# An antibody Fv against a Brevundimonas Mrr-like domain

The site on this target, a Brevundimonas protein containing the N-terminal domain of the restriction system protein Mrr, poses a mixed chemical problem. Its helices offer hydrophobic side chains bordered by acids, while its loops present arginines and polar groups. A binder has to cover the nonpolar surface without burying unpaired charges.

Target sequence: MPRGAIDYNRLQQADLTVVAMQIALEHGGAIQTAHLKDLMVQKYRPQGADAQLNANWQENFRQVVGNIISNRRRMQTSMFNLRYADKIRGGFRLTQLGRDFLETVPT

Starting Fv: VH: QVQLQQSGPELVKPGASVKISCKASGYTFTDSIMNWVKQRPGQGLEWIGRIDIEDGDTNYSEKFKGKATLTADKSSSTAYMHLSSLTSVDSAVYFCARQNIRSPHGLLMDYWGQGTSVTVSS VL: DILLTQSPAILSVSPGERVSLSCRASQSVVFYLHWYQQRTNGSPRPLIKYATILESGIPSRFSGSGSGTDFTLNINSVESEDIADYFCQQAVSDPDTFGAGTKLELK

Predicted starting complex, target first:
């Protein structure tokens, strides 16, 4: 598990895609979009003495997460483009290929 | 077992076109994305574009839009690259390179053709 | 476009030496970086996939490390057959890009 504060501004979409897949794996291999957004907000919410919660941060971050799973993006690392997941109503389900990939990802 | 056999060398005049073939064997052709890469002597590798063999979807480097056209023939397990309006800067070795979409590391170009030399002479 | 800067451009070595080849990305590619070997008149051959994973059939003297923007290819004890050009490649964002390469040659 990562420790310490993670700033939304320092994250790349490719990193968040892998995290989204890992969360889905922890939830039986499939996850609804709304549940994923809640879990990722909880995971990446700014904290510490210097942080001020900004209503725009959460709204913007939820949009970023939604973009990861709502469209087939032209990024080669898209989970749908790589066939690591299938779209289901309201979310996505990992394929066996996606699970195999996650086993090779450094932690 | 996996092999990518490219067509032979081309010697052409400026303004001509060429069509390079890349015949695949030893695997299910539609389980791949075929990339094309240019290498000029003494220079690095330049990505031209790729074609998803299953649905024919293409992506090109901006530098090669209008220069290169990628196609594939599923029945012959052959990918093609057409290069138009050739000039001296198009003289290079051109490679096809496979991505295996059934691999958990499918972004790797895991098998490469032997290369096709194109020489544009004045 | 993501620029990959390889250094050094040329590396002269004796057999048995340990060498390190650098690849730096202009923006994060997470771990979606591959290393290829190309011998004179040959085709590129994958060595290391996804920054650190040794490709099947590649000798264990080769290894890769790094993530984000800074990557290293190591050859623990150089052999004469390792004389070649070495390229890094990113596949996170279109267009795919390659480094300019490091030429490994004998002293």
């Amino acid at each position: 598990m990562p420790r310490g504060a993670i700033d939304y501004n320092r994250l790349q979409q490719a990193d968040l895609t892998v995290v989204a897949m890992q969360i889905a794996l922890e939830h039986g291999g499939a996850i609804q979009t709304a549940h994923l957004k809640d879990l990722m907000v909880q995971k990446y919410r700014p904290q510490g003495a210097d942080a001020q919660l900004n209503a725009n941060w959460q709204e913007n971050f939820r949009q970023v997460v939604g973009n990861i799973i709502s469209n087939r993006r032209r990024m080669q690392t898209s989970m749908f483009n790589l066939r690591y997941a299938d779209k289901i109503r309201g979310g996505f389900r990992l394929t066996q290929l996606g699970r195999d990939f996650l086993e090779t990802v450094p932690t | 077992q996996v092999q990518l056999q490219q067509s032979g060398p081309e010697l052409v005049k400026p303004g001509a076109s060429v069509k390079i073939s890349c015949k695949a064997s030893g695997y299910t052709f539609t389980d791949s994305i075929m990339n094309w890469v240019k290498q000029r002597p003494g220079q690095g590798l330049e990505w031209i574009g790729r074609i998803d063999i299953e649905d024919g979807d293409t992506n090109y480097s901006e530098k090669f839009k209008g220069k290169a056209t990628l196609t594939a023939d599923k029945s012959s397990s052959t990918a093609y690259m057409h290069l138009s309006s050739l000039t001296s800067v198009d003289s290079a070795v051109y490679f096809c390179a496979r991505q295996n979409i059934r691999s958990p590391h499918g972004l790797l170009m895991d098998y490469w053709g032997q290369g096709t030399s194109v020489t544009v002479s004045s | 476009d993501i620029l990959l800067t390889q250094s050094p451009a040329i590396l002269s070595v004796s057999p048995g030496e340990r060498v390190s080849l650098s690849c730096r990305a202009s923006q994060s590619v997470v771990f979606y970086l591959h290393w290829y070997q190309q011998r004179t008149n040959g085709s590129p051959r994958p060595l290391i996939k996804y920054a650190t994973i040794l490709e099947s059939g590649i000798p264990s003297r080769f290894s890769g490390s790094g993530s984000g923007t800074d990557f290293t290819l190591n050859i623990n004890s150089v052999e004469s057959e390792d004389i070649a050009d070495y390229f890094c490649q990113q596949a996170v964002s279109d267009p795919d890009t390659f480094g300019a390469g490091t030429k490994l040659e004998l002293k």

All structures and binding outcomes here come from computation rather than measurement. Numbering is sequential along each chain; binder residues carry VH or VL, and the others belong to the target. Each mutant is built on, and compared with, the reference, the best design so far.

## VL V30->I

VL V30->I leaves predicted binding about the same. Isoleucine meets A14 and D15 just as valine does, and although VL F31 picks up P106, the starting design remains the reference.

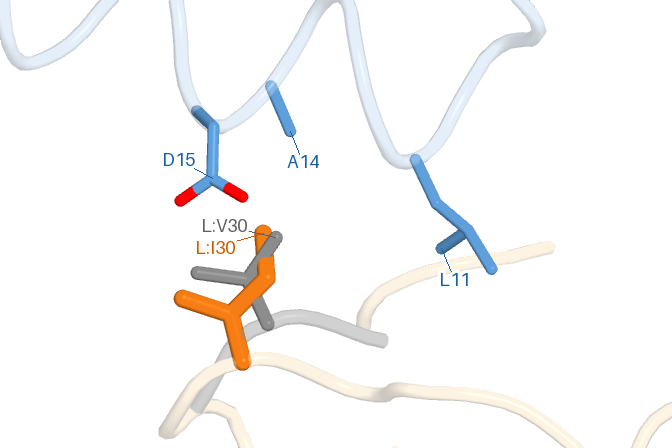
VL V30->I beside L11, A14 and D15, with the old side chain gray, the new one orange and target residues blue. The close-ups each come from a single predicted structure, whose polar contacts are dashed; the discussion ignores those that don't recur across predictions.

## VL F31->L/D94->P/D96->E

This mutant is predicted to destabilize the complex greatly, and it has no reliable placement. In the reference, VL F31 covers hydrophobic V18, F101 and V105, while VL D94 and VL D96 hydrogen-bond to Q76. Shrinking the aromatic or disturbing those polar partners could each be responsible.

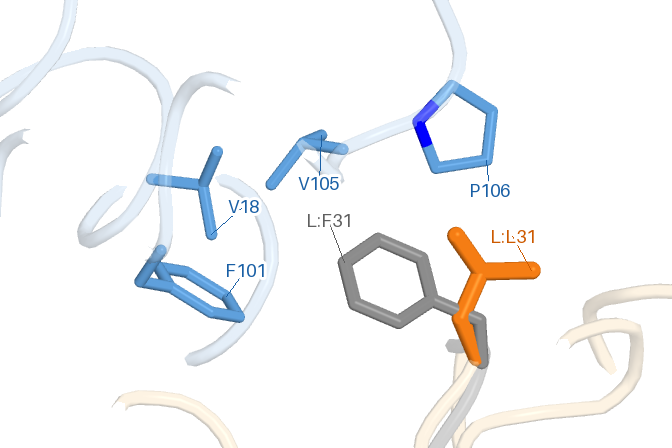
VL F31->L, overlaid on the reference pose, with V18, F101, V105 and P106.

## VL S28->T

With VL S28->T, predicted binding is essentially unchanged. Threonine's extra methyl turns a glancing contact with Q12 into a fuller one, apparently too peripheral to matter. The mutation is not kept.

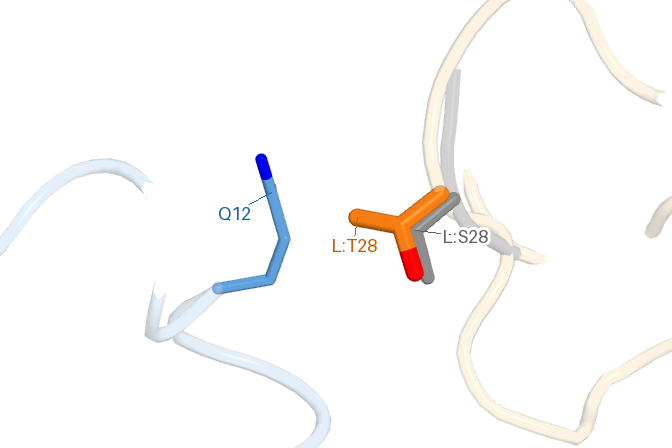
VL S28->T next to Q12.

## VH I101->V/S103->D/L107->A

These CDR-H3 mutations bring a large predicted loss, leaving the binding mode uncertain. They shorten VH I101, which rests against R83, and VH L107, which lies on Q76 and L82, and they put a charge where VH S103 grazes L97. Lost packing and a poorly solvated acid are both plausible causes.

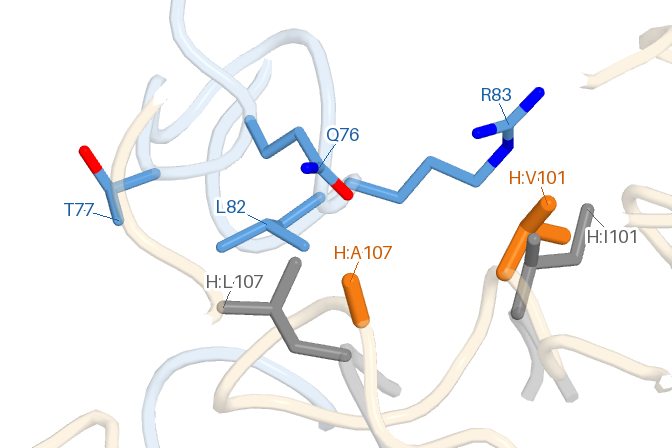
VH I101->V/L107->A, overlaid on the reference pose, with Q76, T77, L82 and R83.

## VH L107->M

Predicted binding is much weaker with VH L107->M, and the model finds no dependable arrangement. Methionine is also hydrophobic, so the fit against Q76 and L82 seems to depend on leucine's branched shape.

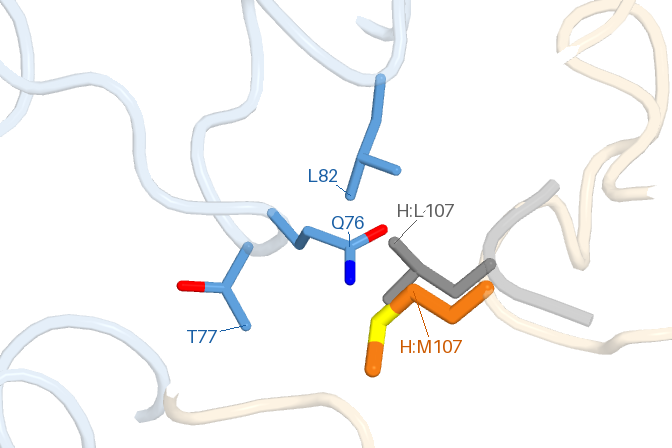
VH L107->M near Q76, T77 and L82.

## VH H105->T

VH H105->T gives a predicted loss, with an uncertain pose. Histidine both lies against T104 and hydrogen-bonds to it. Threonine can form hydrogen bonds too, but probably cannot reproduce the ring's reach and geometry.

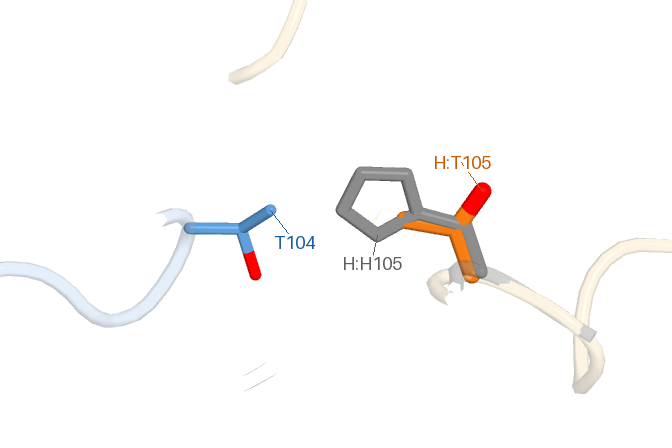
VH H105->T opposite T104.

## VH D52->F

VH D52->F is predicted to stabilize the complex and becomes the reference. The aspartate has no steady partner on the target, whereas phenylalanine contacts N81, and VH D57 gains a salt bridge with R73. The benefit may come from the added contact or from removing an unpaired charge in an acid-rich CDR-H2.

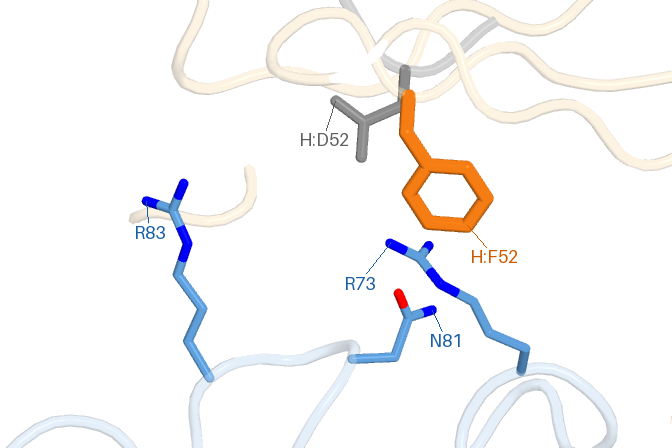
VH D52->F among R73, N81 and R83.

## VH F52->L and VL S28->I/Y32->D

The combination is a large predicted loss and cannot be placed reliably. It removes the rings that meet N81 (VH F52) and T77 (VL Y32), and enlarges VL S28, which only skims L11. An acid beside the hydrophobic patch is a reasonable suspect, but no mutation is isolated.

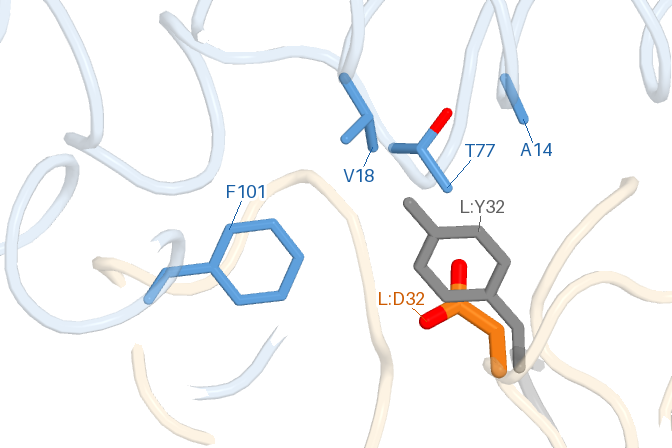
VL Y32->D, overlaid on the reference pose, with A14, V18, T77 and F101.

## VH S103->G

VH S103->G is predicted to destabilize the complex severely, with no convincing pose. The serine only brushes Y84 and L97, so its contacts do not explain the result. Glycine may loosen the loop that presents VH P104 and VH H105.

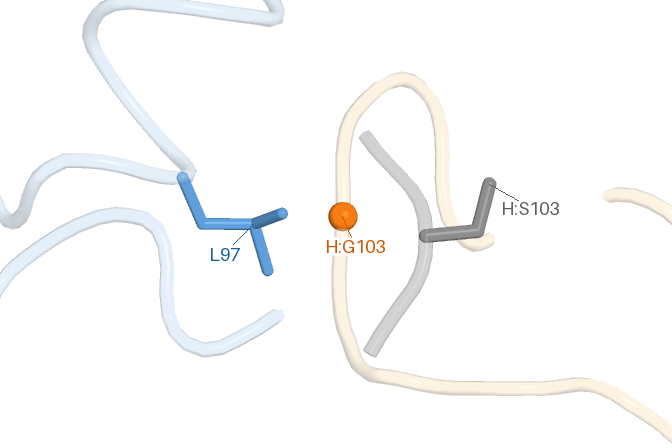
VH S103->G, overlaid on the reference pose, near L97.

## VH R50->P/D57->N and VL A91->G

Predicted binding is far weaker for this mutant, whose placement is unresolved. Neutralizing VH D57 removes the charge paired with R73. VH R50 makes only marginal contact with Q76, as does VL A91 with Q76 and T77, though proline and glycine could alter the backbone. The effects cannot be separated.

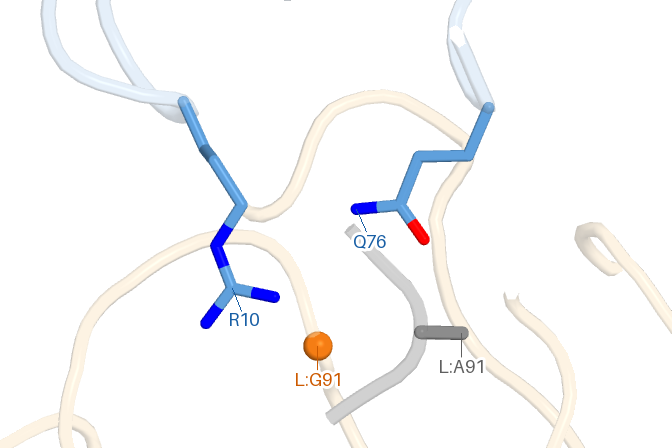
VL A91->G with R10 and Q76.

## VH P104->M

A large predicted loss follows VH P104->M, and the pose becomes unreliable. The proline nests against L97, D100 and F101 while its backbone hydrogen-bonds to Y84. A long, flexible methionine probably preserves neither the compact fit nor the backbone geometry.

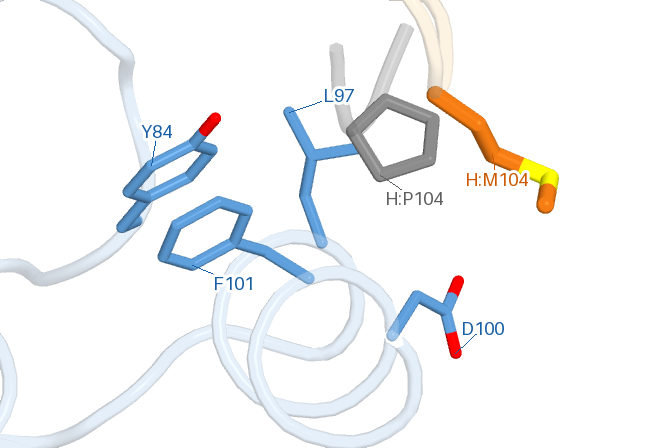
VH P104->M, overlaid on the reference pose, with Y84, L97, D100 and F101.

## VH L107->I and VL I53->Y/V92->L

This set is predicted to destabilize the complex strongly, leaving no trustworthy arrangement. It moves the branch point of VH L107 against Q76 and L82, enlarges VL I53 beside T104, and lengthens VL V92, which touches L11 and bonds to Q76 through its backbone. Any of these changes in shape might spoil the fit.

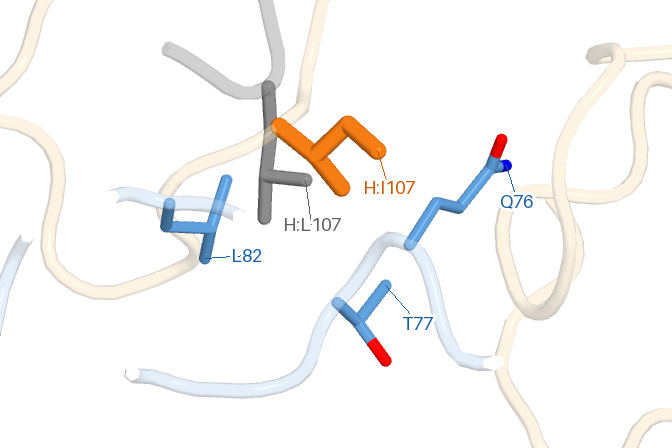
VH L107->I near Q76, T77 and L82.

## VH H105->R

With VH H105->R, predicted binding is much weaker and the binding mode unclear. Arginine is longer than histidine and fully charged. Together with the threonine mutant, this suggests that T104 needs the ring's particular shape as well as a polar partner.

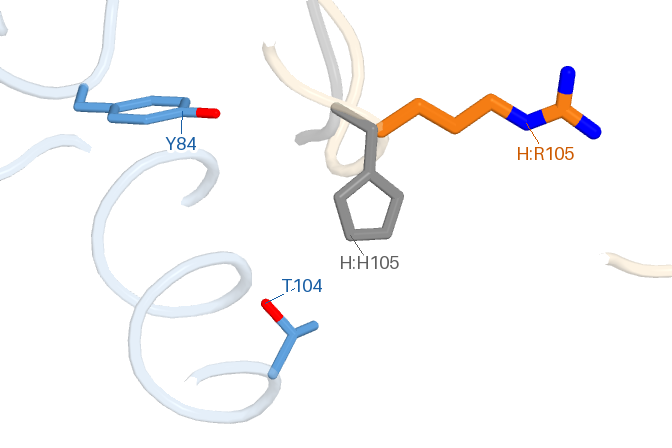
VH H105->R with Y84 and T104.

## VH S103->P

VH S103->P produces a large predicted loss, without a settled pose. The serine's light contacts with Y84 and L97 again explain little. Since both flexible glycine and rigid proline fare badly, serine may support a specific CDR-H3 conformation.

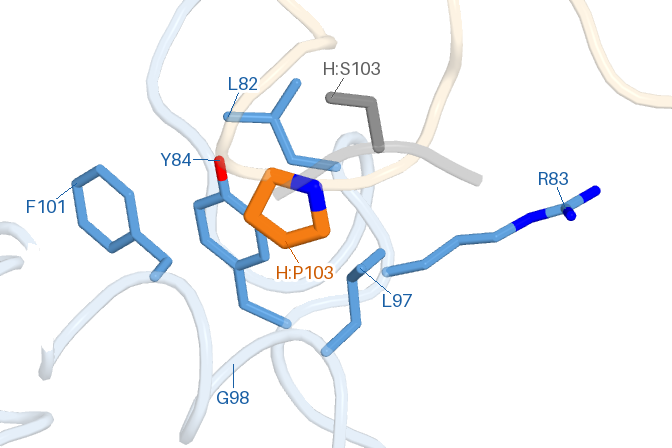
VH S103->P, overlaid on the reference pose, with L82, R83, Y84, L97, G98 and F101.

## VL V30->I with VH F52 present

In this background, VL V30->I is a predicted gain and joins the reference. Valine here contacts only D15, and the longer isoleucine restores contact with A14. That may explain why the mutation is neutral in the starting design, where valine already reaches both.

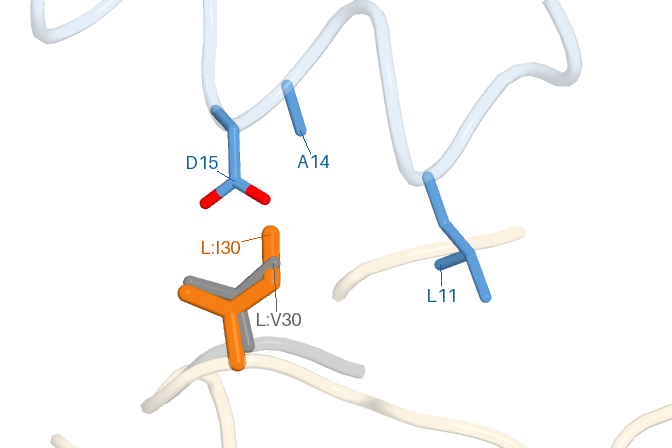
VL V30->I beside L11, A14 and D15.

## VH R50->S and VL I30->T/A91->L

Predicted binding is far weaker, and the Fv shifts on the target. VH S50 lacks the hydrogen bond that arginine makes to Q76 in the current reference, and VL T30 keeps D15 but loses A14. VL L91 presses against Q76 and T77, replacing alanine's backbone bond to Q76.

New contacts form between VH W47 and Q76, the VH G106 backbone and Y84, and VH L107 and T77. They apparently cannot compensate as VH H105 loses its bond to T104 and both VL F31 and VL Y50 leave F101.

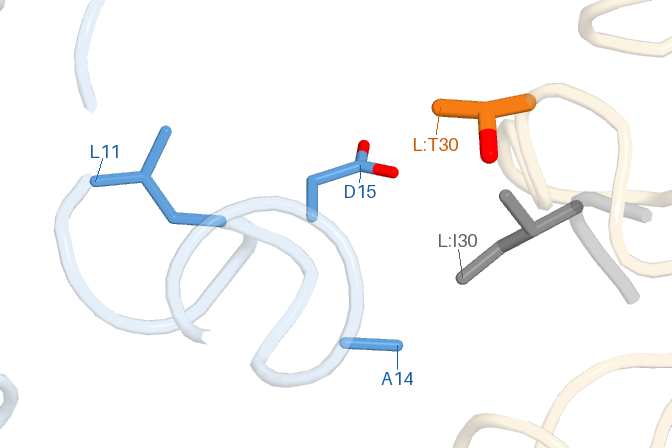
VL I30->T beside L11, A14 and D15.

## VH G106->I

VH G106->I is predicted to destabilize the complex greatly. Glycine sits just within reach of L82 and Y84; isoleucine engages L82 properly, and VL V92 gains T77. However, the reference's salt bridge from VH D31 to R83 disappears, as does the VL F31 contact with V105. The bulk probably displaces more useful interactions than it adds.

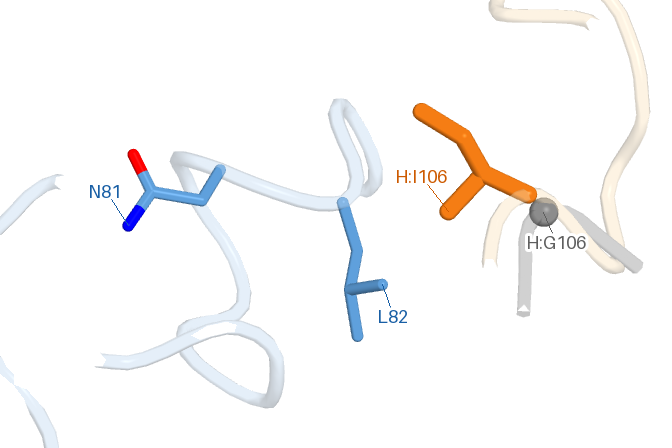
VH G106->I next to N81 and L82.

## VH F52->N/D57->Y and VL D96->N

This mutant gives a predicted gain and becomes the reference. VH F52, by now only grazing R73, gives way to an asparagine lightly touching N81, so the ring appears dispensable in this combination. VH Y57 trades a salt bridge for packing against R73, a contact that suits arginine's long chain and flat charged group. VL N96 keeps the hydrogen bond to Q76 without a charge. No single mutation can take the credit.

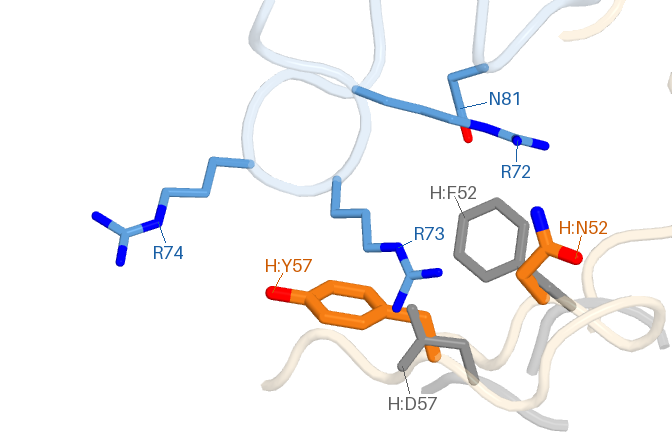
VH F52->N/D57->Y with R72, R73, R74 and N81.

## The resulting design

The best design overall carries VH D52->N/D57->Y and VL V30->I/D96->N. Its predicted binding is much stronger than that of the starting Fv, and its interface is modelled with confidence.

Final Fv: VH: QVQLQQSGPELVKPGASVKISCKASGYTFTDSIMNWVKQRPGQGLEWIGRINIEDGYTNYSEKFKGKATLTADKSSSTAYMHLSSLTSVDSAVYFCARQNIRSPHGLLMDYWGQGTSVTVSS VL: DILLTQSPAILSVSPGERVSLSCRASQSVIFYLHWYQQRTNGSPRPLIKYATILESGIPSRFSGSGSGTDFTLNINSVESEDIADYFCQQAVSDPNTFGAGTKLELK

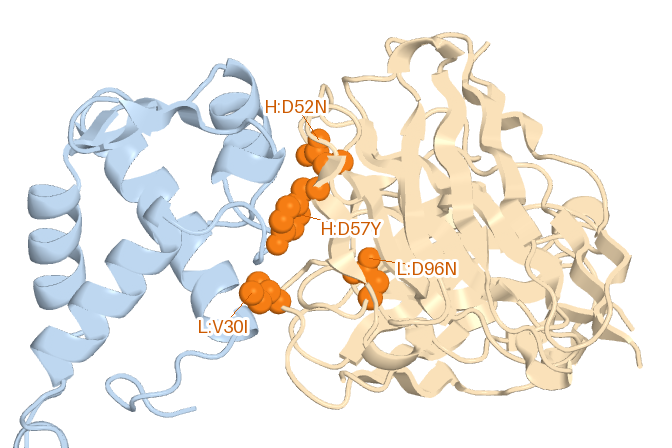
The final complex, with the target pale blue, the binder pale orange and side chains that differ from the start as orange spheres.

## What this target wants

The predictions favor a precisely shaped CDR-H3: compact VH P104 against L97, D100 and F101 with its backbone bonded to Y84, VH H105 on T104, and VH L107 against Q76 and L82. VH S103 and VH G106 are best retained despite their slight contacts. The modelled interface also places aromatic VL F31 and VL Y50 on F101, and benefits from VL I30 reaching A14.

On the target's loops, the favored design gives Q76 hydrogen-bond partners in VL D94, VL N96 and the VL A91 backbone. R83 pairs with the acids VH D31 and VH E54, while R73 takes a salt bridge from VH D55 and an aromatic contact from VH Y57. A neutral residue seems preferable to aspartate at VH 52.

The predictions argue against reshaping the CDR-H3 tip, even conservatively, and against adding bulk that gains a local contact at the expense of those around F101, T104, V105 and R83.